The target is ferrous iron transport protein A from a Lentisphaerota bacterium, a small protein associated with bacterial iron uptake; the chain used here may be one domain of it.

Target sequence: MEKVLTGSEMTLADLPIGMKAVIVGMTDAMRGRKKFADAGMVAGTELAMEGHAPFGSLLRVRVMDSSLTLHKNDGANILVKAY

The binder is a nanobody of 126 residues, numbered sequentially along the chain rather than by an antibody scheme.

Starting nanobody: QVQLQESGGGLVQAGGSLRLSCAASGNVDRIRAMGWYRQAPGKERELVASITNSGDTEYADSVKGRFTISRDNAKNTVYLQMNSLKPEDTAVYYCAALVLLFRTPDGGSELYRNYWGQGTQVTVSS

Modelled complex:
Amino acid sequence: MEKVLTGSEMTLADLPIGMKAVIVGMTDAMRGRKKFADAGMVAGTELAMEGHAPFGSLLRVRVMDSSLTLHKNDGANILVKAY
Amino acid sequence: QVQLQESGGGLVQAGGSLRLSCAASGNVDRIRAMGWYRQAPGKERELVASITNSGDTEYADSVKGRFTISRDNAKNTVYLQMNSLKPEDTAVYYCAALVLLFRTPDGGSELYRNYWGQGTQVTVSS
Repeated sequence: MEKVLTGSEMTLADLPIGMKAVIVGMTDAMRGRKKFADAGMVAGTELAMEGHAPFGSLLRVRVMDSSLTLHKNDGANILVKAY
Repeated sequence: QVQLQESGGGLVQAGGSLRLSCAASGNVDRIRAMGWYRQAPGKERELVASITNSGDTEYADSVKGRFTISRDNAKNTVYLQMNSLKPEDTAVYYCAALVLLFRTPDGGSELYRNYWGQGTQVTVSS
């Protein structure tokens, strides 16, 4: 079985369902950086990928006790390290 | 900030029907979509049906043609009409709401918080 290696950097959009990661940063293309930070999505924040939305392009992630949903395009601008 | 209350679950024979209701209360102004998920023991929670504020719907393939989601905007309530029920539909059904946390001024980025109800049991006997 192929799996994402612990310590691998990738985007949140590429994080497999069921895996945990820590946010390491955001790309220069990321819009709304302060707003995402205000919602708790900052470097050092741990998250878990809970699923992809059936409407196509949505990601559902858990950040501490919150379940959050964001578009895959935004997830492609959030850099994470799996663990 | 948003509370979701499901009702309408129960025990029904295969081929029967049930109608689930979910009423949203609290800070409902930022809800952008509501829907139903289900979870059978030992399985992942899966989307069943969802409906947006504009009325766009989506259904899991396994329920298309049998289940219908609808919404009463005045009551902030969604309904799931479940017809031709099968034993495989047995699960706890959870209401969910997507609540907008923010949207960038150009609309290019959005973040939502998911809220969940406590669940209502649906059991379909053979």

The starting design lies mainly along the target strand Ser66 to His71, using its long third loop (CDR3). Binder Asn114 and Tyr112 pair through their backbones with target Ser67 and Thr69. Binder Leu111 sits against target Phe36, Leu68 and Leu70, and binder Leu98 against Thr69. Further along CDR3, binder Phe102 covers target Lys35 and Phe36, Asp106 forms a salt bridge with Arg31, and Ser109 hydrogen-bonds to Asp74. At the other edge, binder Leu47, Ser50 and Glu58 meet the target loop at Pro54 and Phe55. Structures and binding changes alike are a computational model's predictions; none has been observed in an experiment.

Each mutant below carries one mutation and is compared with the running best, which at first is the starting design.

### p.Ser109Phe

The p.Ser109Phe mutation, in CDR3, is predicted to strongly destabilize the complex, so the running best is unchanged. Ser109 is a small polar residue that hydrogen-bonds to target Asp74. With phenylalanine, the model settles on no reliable placement, so there are no new contacts to read. A plausible reason is that a bulky, nonpolar ring cannot replace a hydrogen bond to an acidic residue.

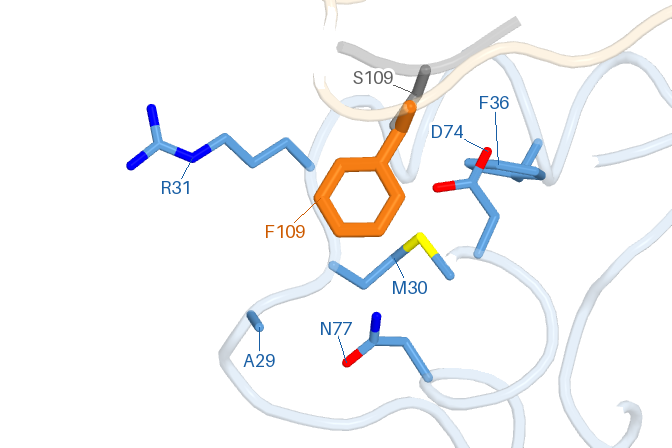
Close-up of p.Ser109Phe with target residues Ala29, Met30, Arg31, Phe36, Asp74 and Asn77; the old side chain is gray, the new one orange and the target blue. Each close-up shows one of several predicted models, with close polar atoms joined by dashes; the discussion ignores those that don't recur across predictions.

### p.Leu111Phe

The p.Leu111Phe mutant is predicted to be strongly destabilized as a complex, and the mutation is not kept. Leu111 fills a nonpolar area formed by target Phe36, Leu68 and Leu70. Phenylalanine is also nonpolar, but larger, and the modelled interface is no longer defined with confidence. Its extra size may be more than this area can take.

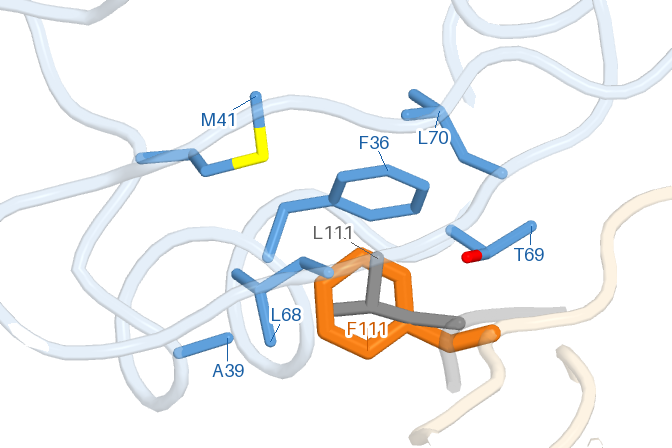
Close-up of p.Leu111Phe with target residues Phe36, Ala39, Met41, Leu68, Thr69 and Leu70.

### p.Phe102Pro

The p.Phe102Pro mutation, in CDR3, is predicted to stabilize the complex and is carried forward. Phe102 rests on target Lys35 and Phe36, whereas Pro102 only grazes Lys35. Elsewhere in the loop, binder Thr104 now contacts target Lys34 and Lys35, and the backbone of binder Gly107 hydrogen-bonds to Lys35. The salt bridge from binder Asp106 to Arg31 and the hydrogen bond from Ser109 to Asp74 both disappear. The benefit is therefore not visible at position 102 itself; it may come from the loop settling differently, though the contacts do not prove this.

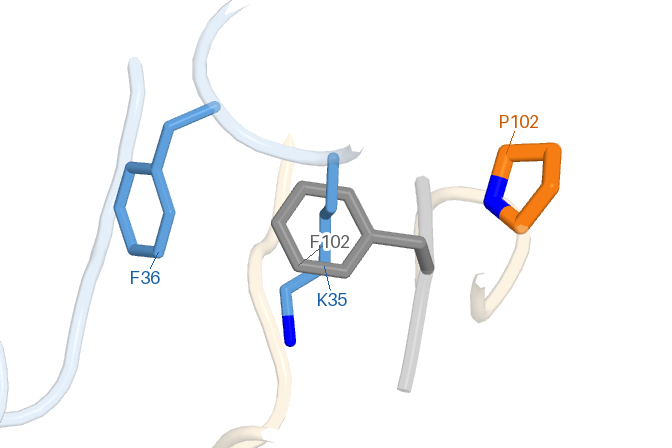
Close-up of p.Phe102Pro with target residues Lys35 and Phe36.

### p.Gly108Ser

The p.Gly108Ser mutation is predicted to destabilize the complex, and the running best stands. Gly108 lies lightly against target Arg31, Gly32 and Lys35; Ser108 has no lasting contact. Binder Ser109 gains a hydrogen bond to the backbone of Arg31 and a contact with Phe36, and binder Asp106 reaches Lys34. In exchange, the Gly107 hydrogen bond to Lys35 and the contact of Ser109 with His71 are lost. Even a small side chain may be too much where glycine fits closely.

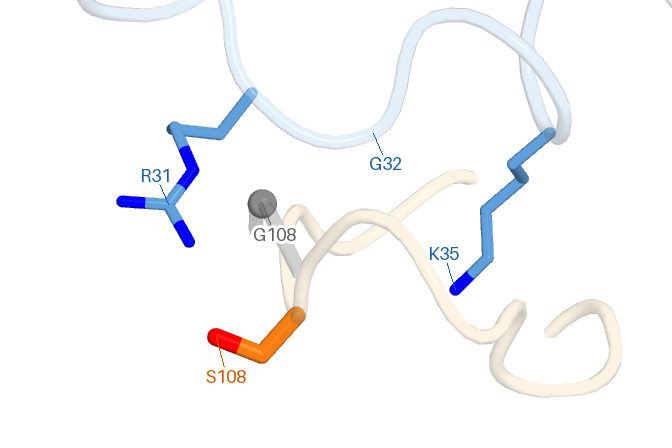
Close-up of p.Gly108Ser with target residues Arg31, Gly32 and Lys35.

### p.Asp106Phe

The p.Asp106Phe mutant is predicted to strongly destabilize the complex and is set aside. In the running best, Asp106 pairs with target Gly32 through the backbone, and its side chain hydrogen-bonds to the backbone of target Arg33. Phe106 keeps none of this. Binder Thr104, Gly107 and Ser109 also lose contacts with Lys34, Lys35 and His71, while Ser109 regains a hydrogen bond to Asp74. The likely cause is the loss of an acidic, hydrogen-bonding side chain beside a basic stretch of the target.

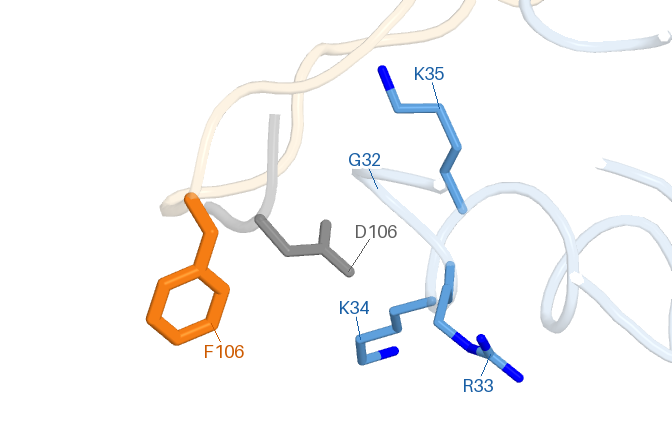
Close-up of p.Asp106Phe with target residues Gly32, Arg33, Lys34 and Lys35.

### p.Leu111Phe, with proline at 102

The p.Leu111Phe mutation returns, now on the background carrying Pro102, and is again predicted to strongly destabilize the complex. The running best does not change. Here Leu111 touches target Lys35, Phe36 and Leu70, a slightly different set from before. Phenylalanine once more leaves the model without a dependable pose, which is consistent with a limit on size at this position.

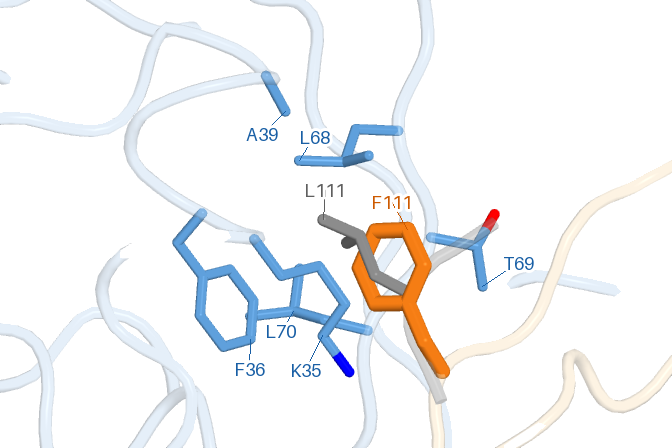
Close-up of p.Leu111Phe in the Pro102 background with target residues Lys35, Phe36, Ala39, Leu68, Thr69 and Leu70.

### p.Asn114Arg

The p.Asn114Arg mutation is predicted to strongly destabilize the complex and is dropped. Asn114, near the end of CDR3, pairs with target Ser67 through the backbone and also hydrogen-bonds to Ser67 and Thr69. With arginine, none of these contacts can be assigned confidently. A long, charged side chain is probably a poor substitute for a compact polar one here.

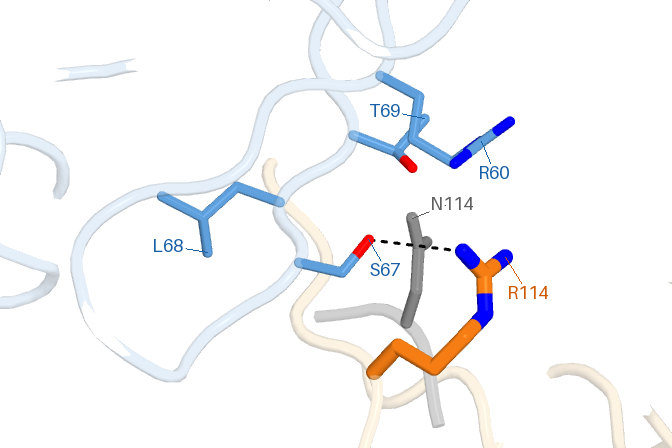
Close-up of p.Asn114Arg with target residues Arg60, Ser67, Leu68 and Thr69.

### p.Arg113Tyr

The p.Arg113Tyr mutant is predicted to destabilize the complex, so arginine stays. Arg113 lies against target Leu68. Tyr113 keeps that contact and adds one with Ser66, so the listed contacts do not explain the decline. The swap does remove a positive charge, but no partner for that charge is seen in this model.

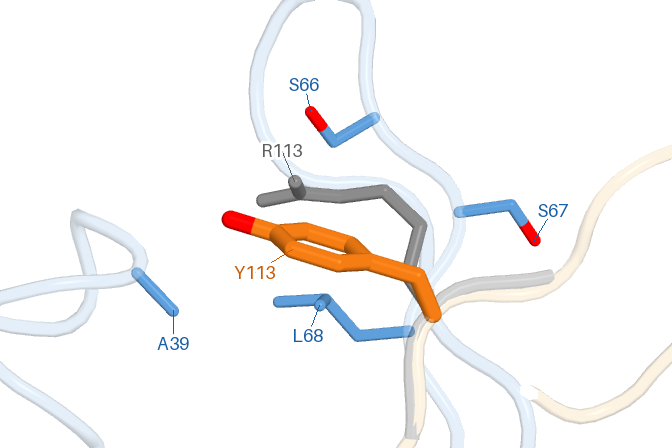
Close-up of p.Arg113Tyr with target residues Ala39, Ser66, Ser67 and Leu68.

### p.Ala33Ile

The p.Ala33Ile mutation, in CDR1, is predicted to stabilize the complex and joins Pro102 in the running best. Ala33 makes no lasting contact with the target, while Ile33 reaches Phe55. In CDR3, the backbone of binder Ser109 now hydrogen-bonds to Asp74, and Asn114 adds a contact with Leu68 and a hydrogen bond to its backbone. The larger nonpolar side chain plausibly helps by covering an aromatic residue that alanine is too short to reach.

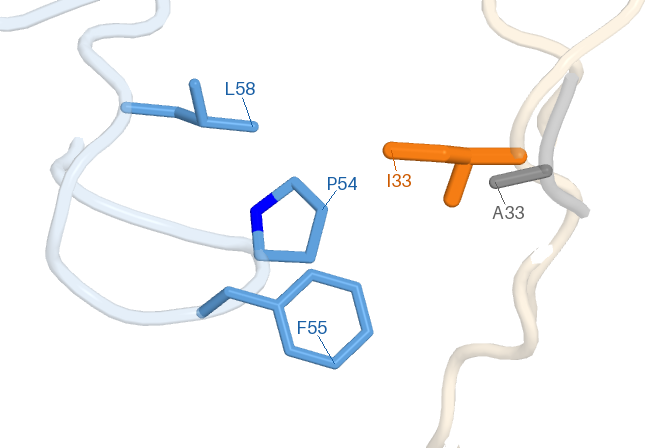
Close-up of p.Ala33Ile with target residues Pro54, Phe55 and Leu58.

### p.Tyr112Arg

The p.Tyr112Arg mutation is predicted to strongly destabilize the complex and is not retained. Tyr112 pairs with target Thr69 through the backbone and lays its side chain on the same residue. Arg112 keeps the backbone pairing but loses the side-chain contact, and binder Glu110 loses its hydrogen bond to His71. This suggests that the aromatic side chain matters in addition to the strand pairing.

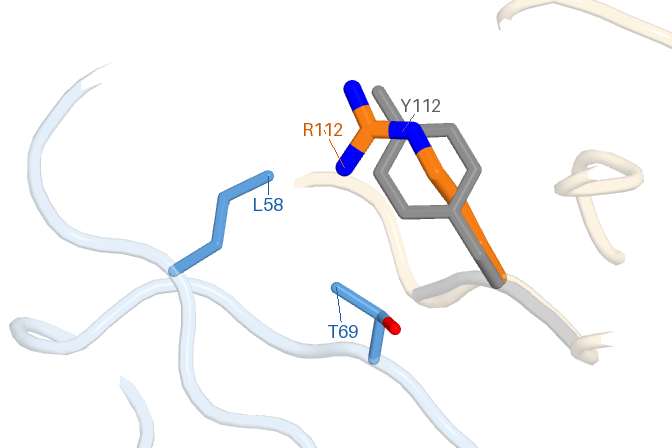
Close-up of p.Tyr112Arg with target residues Leu58 and Thr69.

### p.Tyr112Val

The p.Tyr112Val mutant, at the same position, is also predicted to strongly destabilize the complex, and Tyr112 remains. Valine is nonpolar and uncharged, yet the model finds no trustworthy arrangement for it against Thr69. Since valine is much smaller than tyrosine and has no ring, lost aromatic surface is a reasonable explanation.

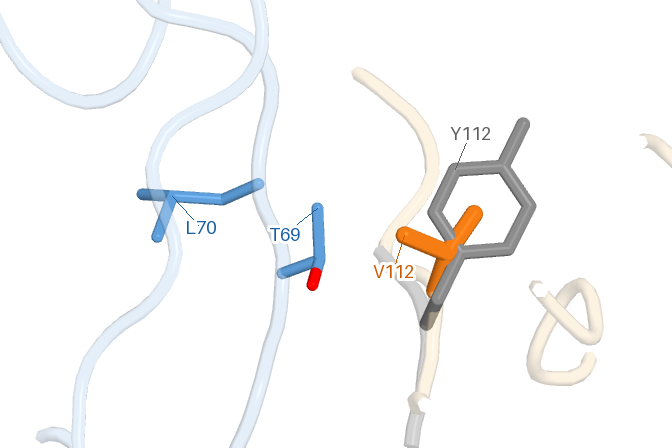
Close-up of p.Tyr112Val with target residues Thr69 and Leu70.

### p.Asn114Ile

The p.Asn114Ile mutation is predicted to strongly destabilize the complex, leaving the running best as it was. Ile114 preserves the backbone pairing with target Ser67 and touches Ser67 and Arg60. It gives up the other hydrogen bonds of Asn114, to Ser67, Thr69 and the backbone of Leu68. An isoleucine side chain cannot hydrogen-bond, which probably accounts for much of the loss.

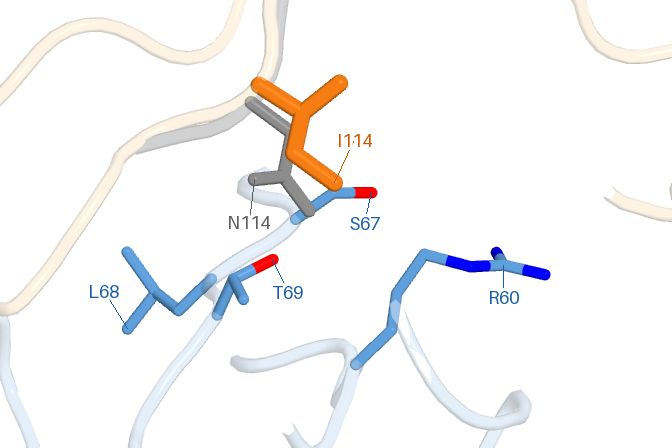
Close-up of p.Asn114Ile with target residues Arg60, Ser67, Leu68 and Thr69.

### p.Arg113Tyr, with isoleucine at 33

The p.Arg113Tyr mutation is tried again, now beside Ile33, and is again predicted to destabilize the complex. It is not carried forward. Both arginine and tyrosine contact target Leu68; the one recorded difference is that binder Glu110 loses its hydrogen bond to His71. That loss may contribute, but it was not noted in the earlier Arg113Tyr mutant, so the cause stays open.

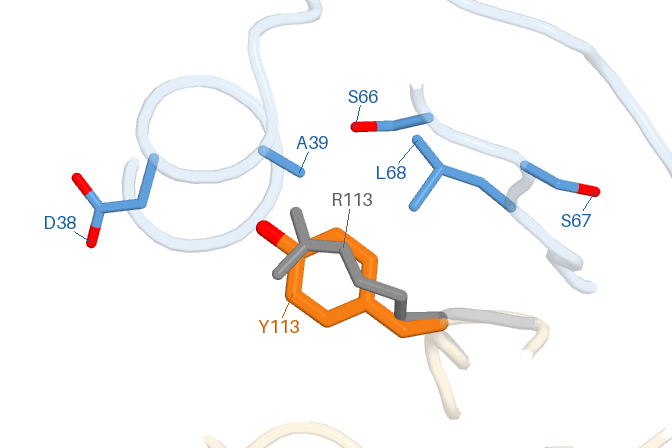
Close-up of p.Arg113Tyr in the Ile33 background with target residues Asp38, Ala39, Ser66, Ser67 and Leu68.

### p.Thr52Tyr

The p.Thr52Tyr mutation, in CDR2, is predicted to leave the stability of the complex about the same, and the running best is kept. Thr52 touches target Phe55; Tyr52 makes no lasting contact, and the neighboring Ile33 also loses its hold on Phe55. Binder Asp106 gains a hydrogen bond to the backbone of Arg33. These changes may roughly offset one another.

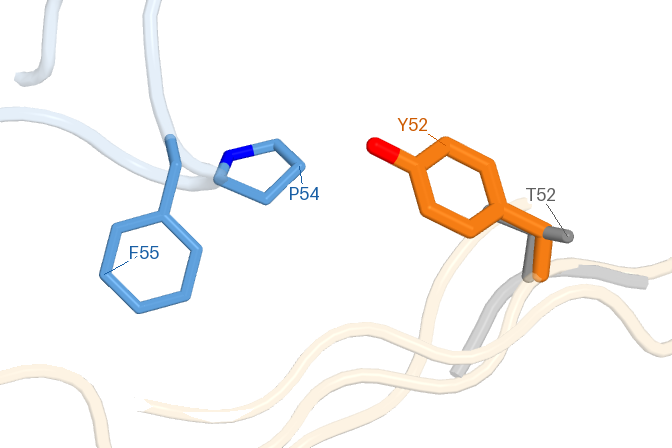
Close-up of p.Thr52Tyr with target residues Pro54 and Phe55.

### p.Leu98Glu

The p.Leu98Glu mutant is predicted to destabilize the complex, and leucine is retained. Leu98, at the start of CDR3, sits against target Thr69. Glu98 makes only faint contact with Thr69, Ala53 and Pro54, and binder Asn114 loses its hydrogen bond to the backbone of Leu68. An acidic side chain gains no charged or hydrogen-bonding partner here, so losing a nonpolar one is a likely cost.

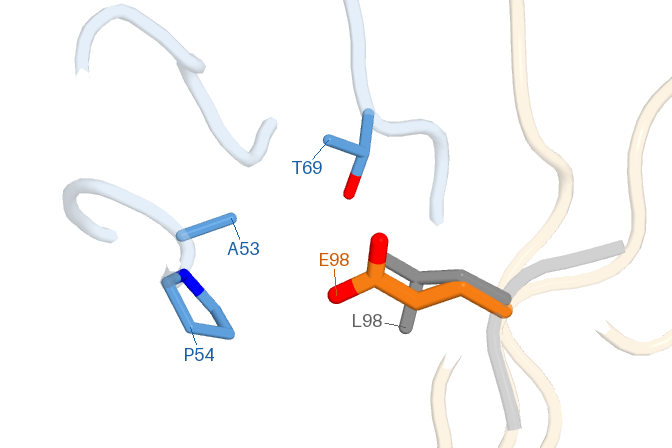
Close-up of p.Leu98Glu with target residues Ala53, Pro54 and Thr69.

### p.Tyr112Lys

The p.Tyr112Lys mutation is predicted to strongly destabilize the complex and is rejected. As with arginine, the backbone pairing to target Thr69 survives while the side-chain contact goes. Binder Gly107 and Ser109 lose contacts with Lys35 and His71, and the hydrogen bond from Ser109 to Asp74 shifts from backbone to side chain. A flexible, charged chain again appears unable to stand in for the tyrosine ring.

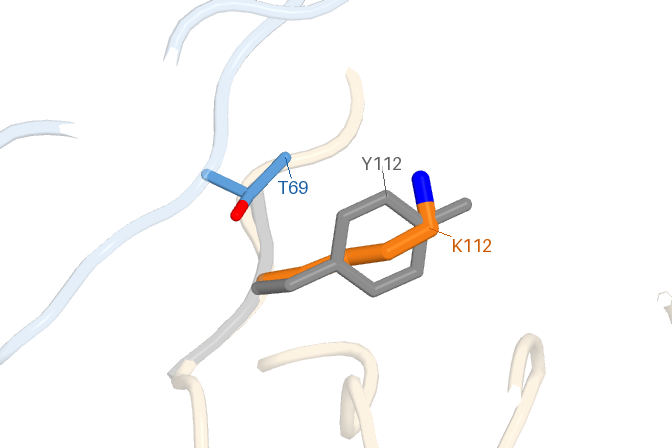
Close-up of p.Tyr112Lys with target residue Thr69.

### p.Leu98Ile

The p.Leu98Ile mutation is predicted to strongly destabilize the complex, and Leu98 stays. This is a subtle swap: both side chains are nonpolar and equal in size, and Ile98 touches Pro54 as well as Thr69. Binder Gly107 and Ser109 lose contacts with Lys35 and His71, as in the previous mutant. The local contacts do not explain so large an effect; the different branching of the side chain may matter.

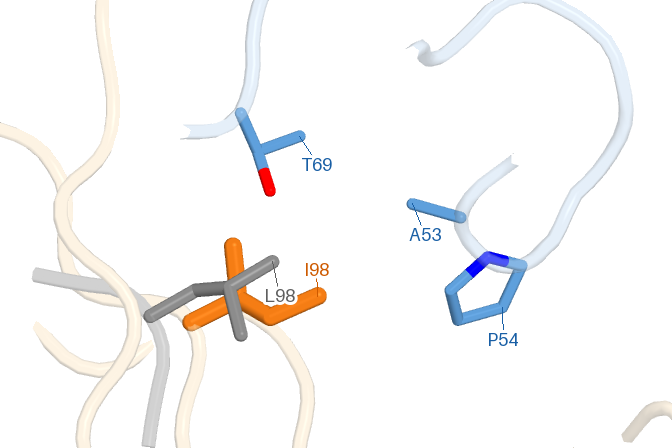
Close-up of p.Leu98Ile with target residues Ala53, Pro54 and Thr69.

### p.Pro102Tyr

The p.Pro102Tyr mutation is predicted to stabilize the complex and becomes part of the running best, alongside Ile33. Where Pro102 only grazes target Lys35, Tyr102 covers Arg31, Gly32, Lys35 and Phe36, and its side chain hydrogen-bonds to the backbone of Gly32. Binder Asp106 forms a salt bridge with Arg31, Thr104 moves from Lys35 to Arg31, and the backbone of Gly108 hydrogen-bonds to Asn73. Asp106 and Gly107 give up hydrogen bonds to Gly32 and Lys35. A large aromatic side chain that can also hydrogen-bond plausibly suits this mixed surface.

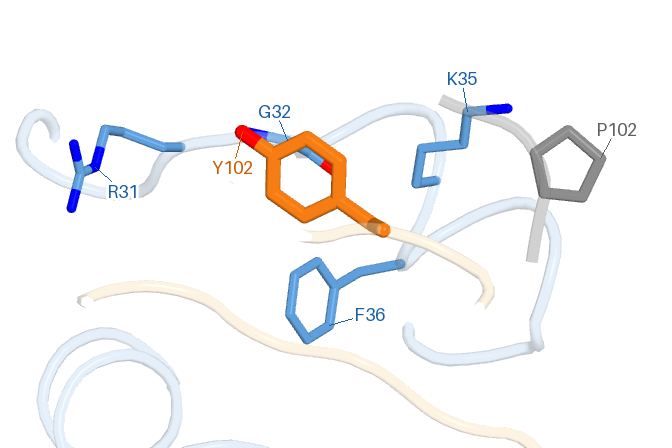
Close-up of p.Pro102Tyr, with the old binder laid onto the new pose, and target residues Arg31, Gly32, Lys35 and Phe36.

### The final design and what the target favors

The last mutant is the overall best. It differs from the starting design by p.Ala33Ile + p.Phe102Tyr, and its complex is predicted to be far more stable than the starting one.

Final nanobody: QVQLQESGGGLVQAGGSLRLSCAASGNVDRIRIMGWYRQAPGKERELVASITNSGDTEYADSVKGRFTISRDNAKNTVYLQMNSLKPEDTAVYYCAALVLLYRTPDGGSELYRNYWGQGTQVTVSS

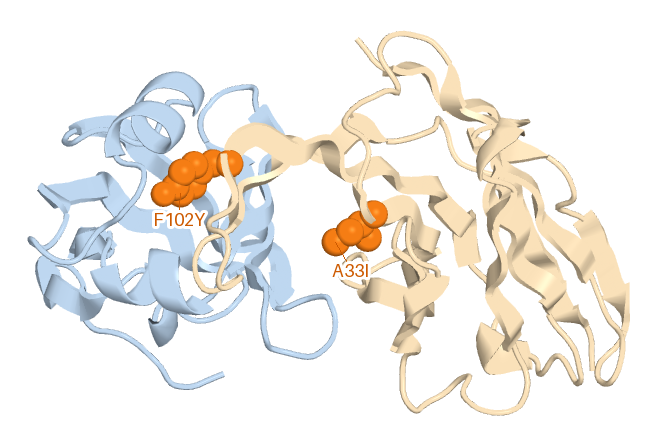
The whole final complex, with the target pale blue, the binder pale orange and the side chains that differ from the starting design shown as orange spheres.

The predictions favor a binder that pairs with the target strand Ser66 to His71 and closes CDR3 over Arg31 to Phe36. Along the strand, position 112 favors tyrosine: arginine, lysine and valine all fare much worse. Position 114 favors asparagine, a compact side chain that hydrogen-bonds, over arginine or isoleucine. Leucine is preferred at 111, where phenylalanine fails in two backgrounds, and at 98, where even isoleucine is costly. Arginine is favored over tyrosine at 113, for reasons the contacts leave unclear.

Near the basic stretch, position 106 calls for aspartate rather than a nonpolar ring, 108 for glycine, and 109 for a small polar residue such as serine. Position 102 is less simple. Proline improves on phenylalanine, and tyrosine improves on proline, but tyrosine and phenylalanine are never compared in the same background. At the Phe55 edge, isoleucine at 33 is favored over alanine, although its contact with Phe55 is absent from the final model, so how it helps is uncertain. Position 52 tolerates threonine or tyrosine.

What to avoid, on these predictions, is extra bulk at 108, 109 and 111, loss of the ring at 112, and loss of hydrogen-bonding side chains at 106 and 114. Keeping the backbone pairing is not enough by itself: several mutants retain it and are still predicted to be much less stable.